User: The target is a PqqD family protein from Nocardioides, and the binder is a nanobody. Where do they meet?

Target sequence: MRIDDTTTLRRNPSALGTSTGDTMVLLDERGEYLELNPVGVSVWECLEQPTTFGALVLLLATEYGAAAAQVRGDVLPFLDELAERGLVLLT

Starting nanobody: QWQLVESGGGLVQAGGSLRLSCTASGFTFSEHFMGWYRQTAGNEREWVAFIVQLGSAMYADSVKGRFTISRDNAKNTVYLQMNSLKPEDTAVYYCAASRRDGRTKSWGQGTPVTVSS

Predicted complex (target, then binder):
Amino acid sequence: MRIDDTTTLRRNPSALGTSTGDTMVLLDERGEYLELNPVGVSVWECLEQPTTFGALVLLLATEYGAAAAQVRGDVLPFLDELAERGLVLLT
Amino acid sequence: QWQLVESGGGLVQAGGSLRLSCTASGFTFSEHFMGWYRQTAGNEREWVAFIVQLGSAMYADSVKGRFTISRDNAKNTVYLQMNSLKPEDTAVYYCAASRRDGRTKSWGQGTPVTVSS
Repeated sequence: MRIDDTTTLRRNPSALGTSTGDTMVLLDERGEYLELNPVGVSVWECLEQPTTFGALVLLLATEYGAAAAQVRGDVLPFLDELAERGLVLLT
Repeated sequence: QWQLVESGGGLVQAGGSLRLSCTASGFTFSEHFMGWYRQTAGNEREWVAFIVQLGSAMYADSVKGRFTISRDNAKNTVYLQMNSLKPEDTAVYYCAASRRDGRTKSWGQGTPVTVSS
């Protein structure tokens, strides 16, 4: 599966999430979970509405004061994992 | 070595209640997420409820409003209060502790629950 700047990312409606106090955990309908780091929480929050990958990168680059290329490299493997687990849908 | 022991299962009439317990040893219980699962013959285990270390909980739609997961970290125990039981809740119930990688679980041996009509 390939994500590019025009790929739309959205939360799977079946995914659940809750705070762990320090971060948050996402849970799929099978009870498999993924604990998010702070960047992961930011990504998930940006996806409250469907968002293209390019737009997500710009939002995160602004939030963290980082270069877009660095954000792409850091975030893309994480989005691949979210999609693999069925927590995020790609269109 | 992680050990999880479930108890509290049995036979109950529809509409009744049961309280399951799962006591853990061999790991730092207070730092781990806990879950309840159930399984009927010939099917995969079905997730029922999940609780984080600080007590926030999530539930499968089929049990929401009827089941409550809770934990007592001083006793290394997670509970499942099951109310308004239905025949379709009949299963072997397992507790699980998740390891830090989130993909590996340790399981108990299960406690059978039968709900008769």

Advisor: The site covers the target's strands and loops from Leu16 to Glu35, with helical Arg85 nearby. Numbering is sequential along each chain, not an antibody scheme. All structures and binding outcomes here are computed, and none has been measured.

User: Trial 1 makes the substitutions F33Y in CDR1 and S98F and R99D in CDR3. Phe33 rests against target Thr20, Val25, Tyr33 and Glu35, while Ser98 touches target Tyr33 and Arg99's backbone hydrogen-bonds to it. Would this variant bind better or worse than the start?

Advisor: Better, by prediction, so it becomes the parent, the design that further substitutions build on. Binder Tyr33 hydrogen-bonds to target Glu35, Phe98 covers target Gly31, Glu32 and Tyr33, and Asp99 keeps the backbone bond. Binder Gly102 also pairs with target Tyr33, backbone to backbone. The added hydroxyl and broader packing may both help.

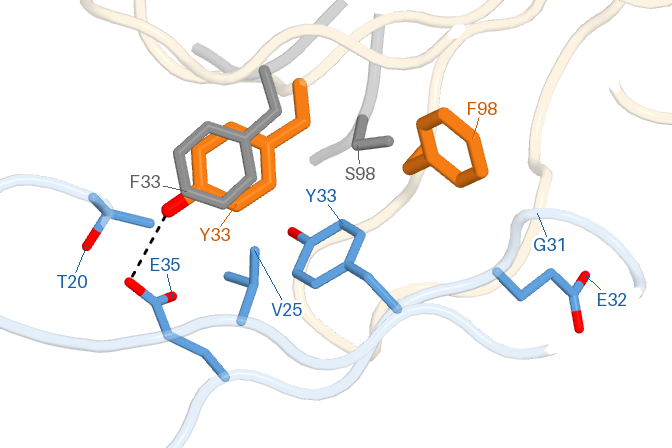
F33Y and S98F beside target Glu32, Tyr33 and Glu35, with old side chains gray, new ones orange and target residues blue. In every panel, a dashed line is a polar contact in that particular model; the text goes by what most predictions agree on, which may be fewer bonds.

User: Trial 2 is M58L in CDR2, where Met58 lies against target Leu16, Gly17, Thr18 and Leu27. Is the interaction likely to be reinforced?

Advisor: Yes, it is predicted to be reinforced, and Leu58 is carried forward. It touches the same four residues, so the contacts don't explain the gain. Perhaps the less flexible leucine settles more easily on this largely nonpolar patch.

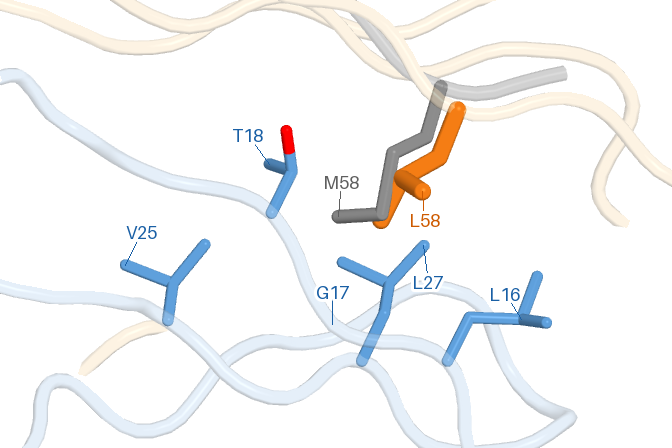
M58L beside target Leu16, Gly17, Thr18 and Leu27.

User: Trial 3 combines Y33L, L54V and R100W. Binder Tyr33 touches target Val25 and Tyr33 and bonds to Glu35. Leu54 in CDR2 grazes target Thr20, and Arg100 in CDR3 grazes target Tyr33. Does this favour binding or disfavour it?

Advisor: It disfavours binding in the prediction, so the parent stays. The nanobody sits differently, with Leu33 on target Pro38, Val39 and Tyr64, Trp100 on a patch including target Val39, Leu60 and Tyr64, and Val54 without a steady partner. Losing the tyrosine while adding a large hydrophobic ring may draw it there.

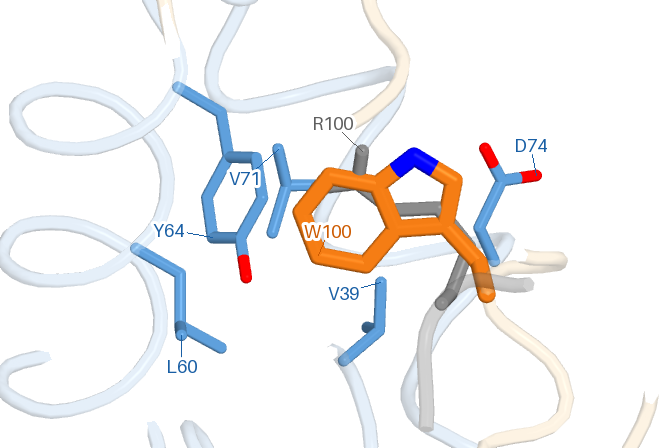
R100W with target Val39, Leu60, Tyr64, Val71 and Asp74.

User: Trial 4 makes Y33R, G102I and T104S. Binder Tyr33 bonds to target Glu35, while in CDR3 Gly102 pairs with target Tyr33 and Thr104 hydrogen-bonds to target Glu32. Could these give a tighter hold?

Advisor: No, a far looser hold is predicted, and no reliable pose emerges. Arginine may replace the aromatic packing poorly, or branched isoleucine may distort the backbone pairing.

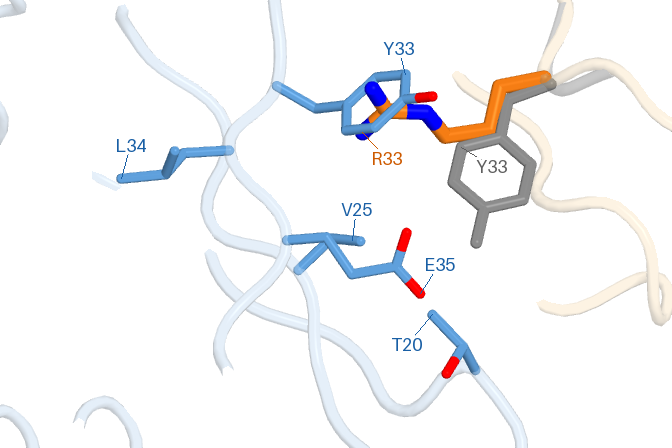
Y33R shown with target Val25, Tyr33 and Glu35.

User: Trial 5 pairs S56H with R100M. Ser56 in CDR2 hydrogen-bonds to the backbone of target Ser19, and Arg100 only brushes target Tyr33. Characterise the effect on binding.

Advisor: Very unfavourable: predicted binding suffers greatly, and the nanobody cannot be placed with confidence. Histidine may be too bulky so near the target's backbone, though R100M could contribute.

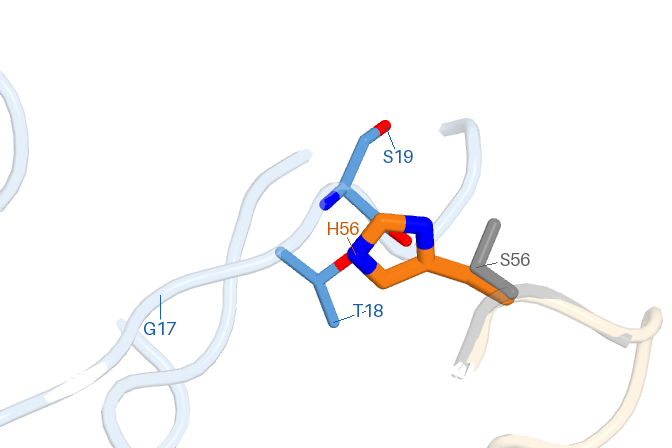
S56H shown with target Gly17, Thr18 and Ser19.

User: Trial 6 is Y33F alone, at the binder tyrosine that touches target Val25 and Tyr33 and bonds to Glu35. Would it bind better or worse than the parent?

Advisor: Far worse, as computed. Phenylalanine still meets target Val25 and Tyr33, but the bond to Glu35 is gone. Since the side chains differ only by a hydroxyl, that hydrogen bond probably matters a great deal.

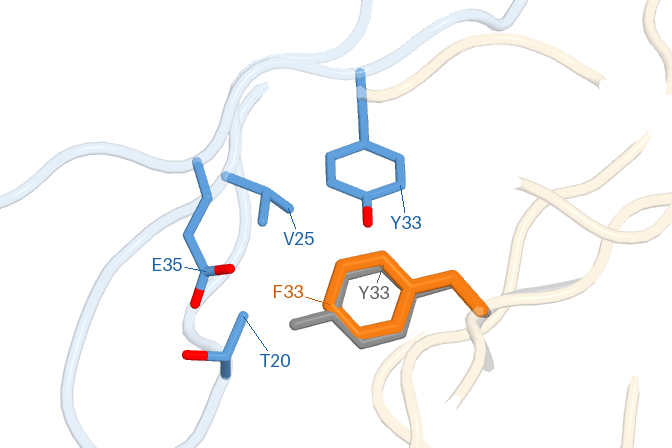
Y33F beside target Val25, Tyr33 and Glu35.

User: Trial 7 brings L58Y, F98R and R100A. Leu58 sits on the target's Leu16 and Leu27 patch, Phe98 covers target Gly31 to Tyr33, and Arg100 skims target Tyr33. Is the interaction likely to be reinforced?

Advisor: No, it is predicted to be severely undermined, with no trustworthy pose. Tyrosine may crowd the leucine's patch and arginine may pack less well than phenylalanine, but the effects cannot be separated.

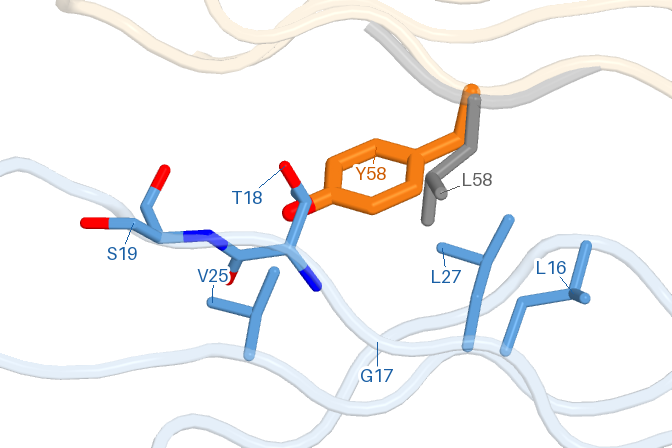
L58Y shown with target Leu16, Thr18 and Leu27.

User: Trial 8 is F98A, at the ring lying across target Gly31, Glu32 and Tyr33. Does it favour binding or disfavour it?

Advisor: It disfavours binding, as modelled. Ala98 reaches only target Tyr33, and hydrogen bonds from binder Tyr37 to target Arg30 and from binder Thr104's backbone to target Glu32 disappear. In this parent, the ring seems to support neighbouring contacts.

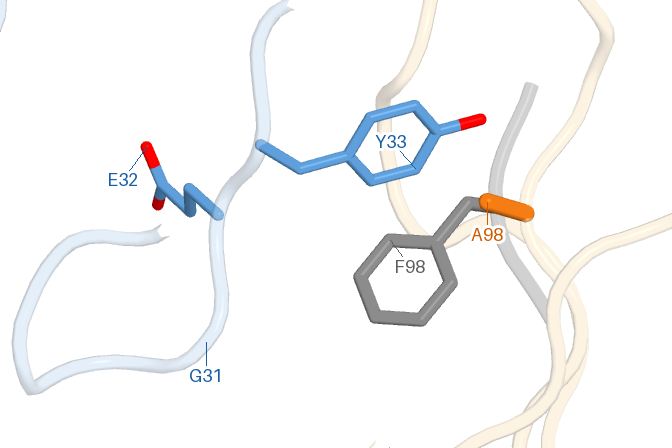
F98A beside target Gly31, Glu32 and Tyr33.

User: Trial 9 makes L58M, F98Q and D99H. Leu58 touches target Leu16 to Thr18 and Leu27, Phe98 spans target Gly31 to Tyr33, and Asp99's backbone bonds to target Tyr33. Could the hold tighten?

Advisor: No, a looser hold is expected. Met58 and His99 preserve their positions' contacts, but Gln98 meets only target Tyr33, and binder Gly102 loses its backbone pairing. Undoing M58L and removing the ring are both plausible causes.

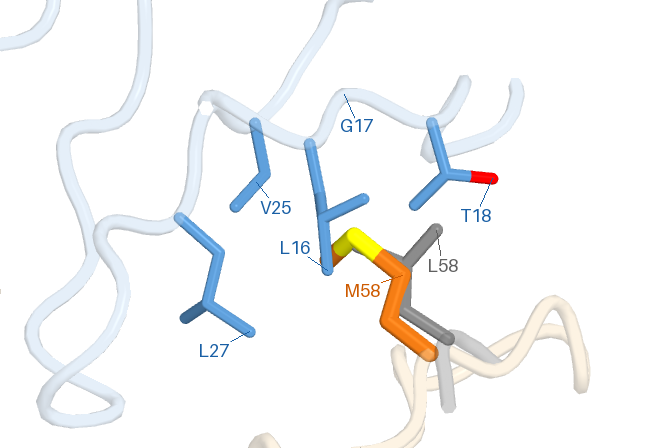
L58M beside target Leu16, Gly17, Thr18 and Leu27.

User: Trial 10 puts F50E and Y59W into CDR2. Phe50 presses against target Val25, Leu27 and Tyr33, while Tyr59 hardly reaches target Leu16. How would you characterise the effect?

Advisor: Strongly unfavourable: computed binding suffers badly, and no dependable pose remains. Burying a charged glutamate against nonpolar side chains is probably costly, although the tryptophan may share the blame.

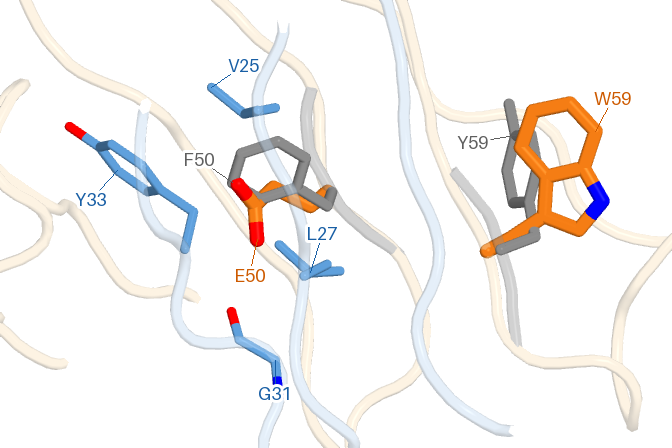
F50E and Y59W shown with target Val25, Leu27 and Tyr33.

User: Trial 11 combines S56M, D101E and G102S. Ser56 bonds to target Ser19, Asp101 in CDR3 bonds through its backbone to target Arg85, and Gly102 pairs with target Tyr33. Better or worse than the parent?

Advisor: Far worse in the prediction, with the nanobody's placement uncertain. Methionine cannot reproduce serine's hydrogen bond, which may explain it, but the CDR3 substitutions could also disturb their loop.

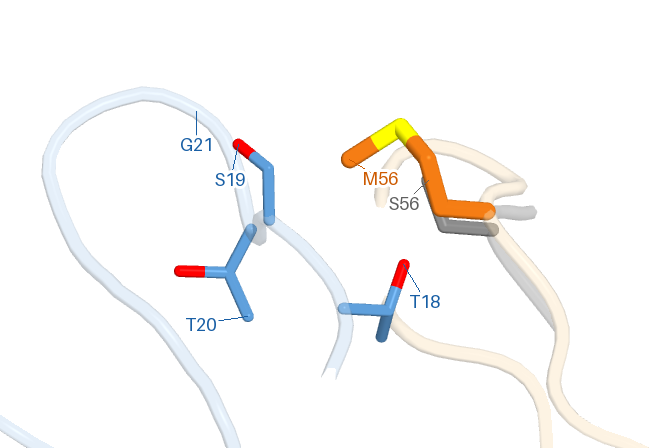
S56M shown with target Thr18, Ser19, Thr20 and Gly21.

User: Trial 12 is F98S, again at the ring on target Gly31, Glu32 and Tyr33. Is this likely to reinforce the interaction?

Advisor: No, the modelled interaction is greatly undermined, leaving no credible pose. As with alanine, this parent appears to need the ring's packing, and a small polar serine may compensate even less.

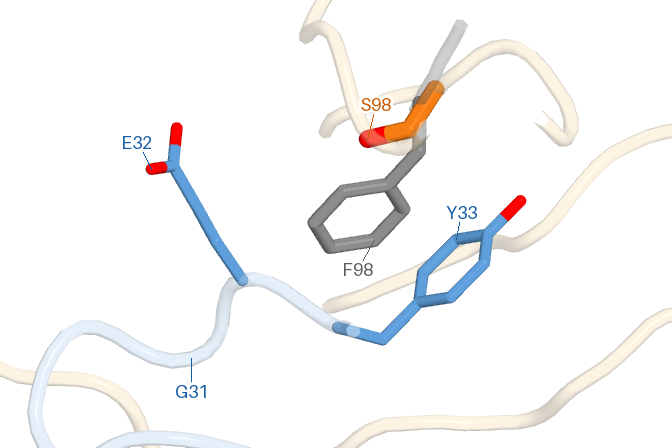
F98S shown with target Gly31, Glu32 and Tyr33.

User: Trial 13 is S56Y, at the serine bonded to the backbone of target Ser19. Does it favour or disfavour binding?

Advisor: It heavily disfavours predicted binding, and no pose is convincing. Histidine, methionine and now tyrosine on its own all accompany large losses, suggesting that this position has room only for a small side chain.

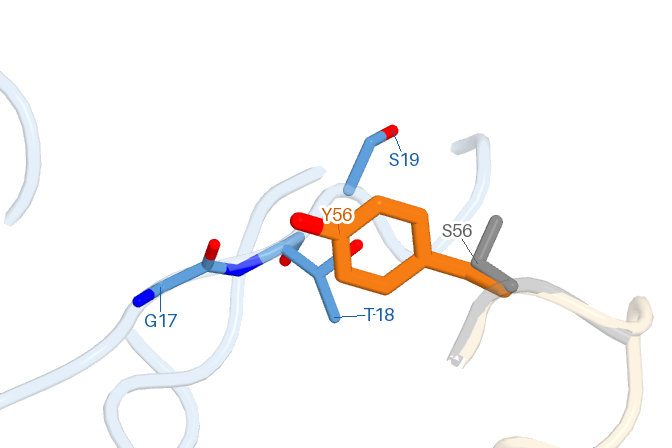
S56Y shown with target Gly17, Thr18 and Ser19.

User: Trial 14 pairs D99H with G102A. Both old residues hydrogen-bond to target Tyr33 through their backbones. Could this give the binder a tighter hold?

Advisor: Yes, a tighter hold is predicted, and this becomes the parent. Both backbone bonds go, with His99 just grazing target Tyr33 and Ala102 resting against it. Binder Tyr33 gains packing on target Thr20 and Glu35, and Ser56 on target Thr18, while binder Phe98 and Arg103 leave target Glu32. Closer seating of CDR1 and CDR2 may outweigh the losses.

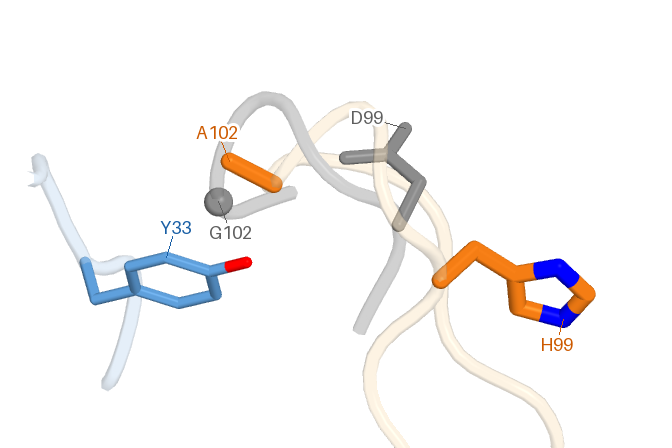
D99H and G102A beside target Tyr33.

User: Trial 15 is D101N. In this parent, Asp101 has no lasting contact with the target. Characterise its effect.

Advisor: Neutral: predicted binding is about the same, so the parent keeps Asp101. Asn101 also finds no steady partner, which probably explains the tolerance. Binder Arg103 gains a salt bridge to target Glu84, while Ala102 loses its packing on target Tyr33.

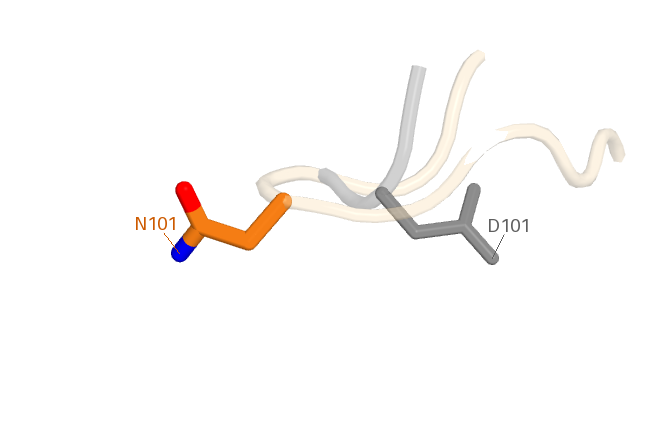
D101N, with no target residue near enough to draw.

User: Trial 16 makes F98S and A102G. Both Phe98 and Ala102 now lean on target Tyr33. Would the variant bind better or worse than the parent?

Advisor: Better, by prediction, and both substitutions are kept. Ser98 still touches target Tyr33, and Gly102 and His99 form backbone bonds to it. Binder Arg103 meets target Glu32 and forms a salt bridge with Glu84, although packing on target Val25 and binder Lys105's salt bridge to target Glu32 are lost. F98S alone is very costly in trial 12, and that variant differs from this one only in having Asp99 instead of His99. Histidine may let the loop settle without the ring, perhaps by removing a negative charge near an acidic surface.

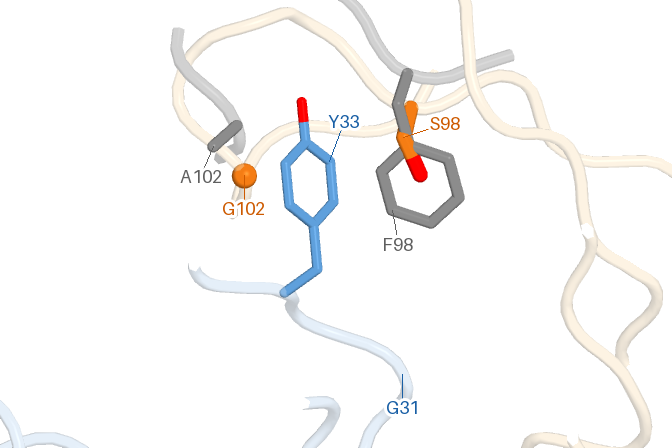
F98S and A102G beside target Gly31 and Tyr33.

User: Trial 17 makes H99L and G102A, at the two residues whose backbones bond to target Tyr33. Is the interaction likely to be reinforced?

Advisor: No, it is expected to be badly undermined, and the parent stays. Leu99 and Ala102 both still bond to target Tyr33, but binder Tyr33 loses packing on target Glu35, Tyr37 its bond to target Arg30, and Arg103 its contact with target Glu32. Since G102A is part of a gain in trial 14, the cause may be leucine, or alanine in a loop lacking Phe98.

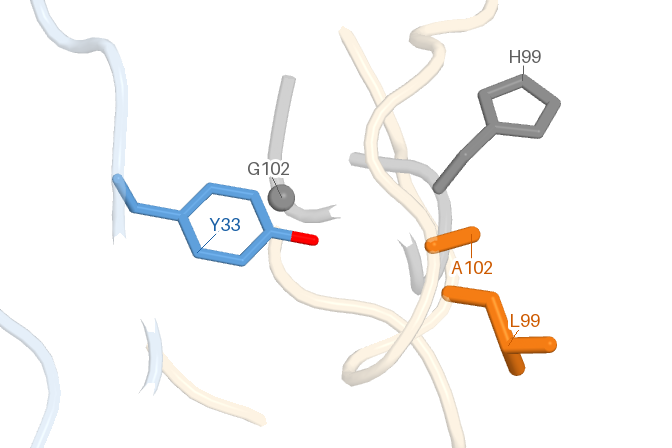
H99L and G102A shown with target Tyr33.

User: Which design is best overall?

Advisor: The trial 16 design, which has a confidently modelled interface and is predicted to bind far better than the start. Its net substitutions are F33Y, M58L and R99H.

Final sequence: QWQLVESGGGLVQAGGSLRLSCTASGFTFSEHYMGWYRQTAGNEREWVAFIVQLGSALYADSVKGRFTISRDNAKNTVYLQMNSLKPEDTAVYYCAASHRDGRTKSWGQGTPVTVSS

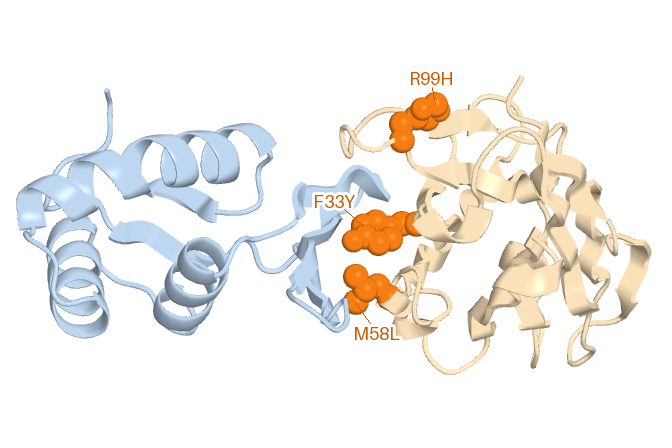
The whole final complex, with the target pale blue, the binder pale orange and side chains that differ from the start as orange spheres.

User: What does this target want from a binder?

Advisor: The predictions favour tyrosine at binder position 33, with its ring on target Tyr33 and its hydroxyl bonded to target Glu35. They favour nonpolar cover for target Leu16 and Leu27, supplied by binder Trp47, Phe50 and Leu58, with leucine preferred to methionine. At binder position 56, they favour a small serine that bonds to the target's backbone.

In CDR3, the favoured combination is Ser98, His99 and Gly102, which makes backbone bonds to target Tyr33 while binder Arg100 and Arg103 form salt bridges with target Glu35 and Glu84. These positions depend on one another: with Asp99, position 98 prefers phenylalanine, whereas with His99 serine serves well.

The predictions argue against removing the hydroxyl at binder position 33, adding bulk at 56, or shrinking 98 beside Asp99. Charge at 50 and leucine at 99 also look risky, though each appears only alongside another substitution.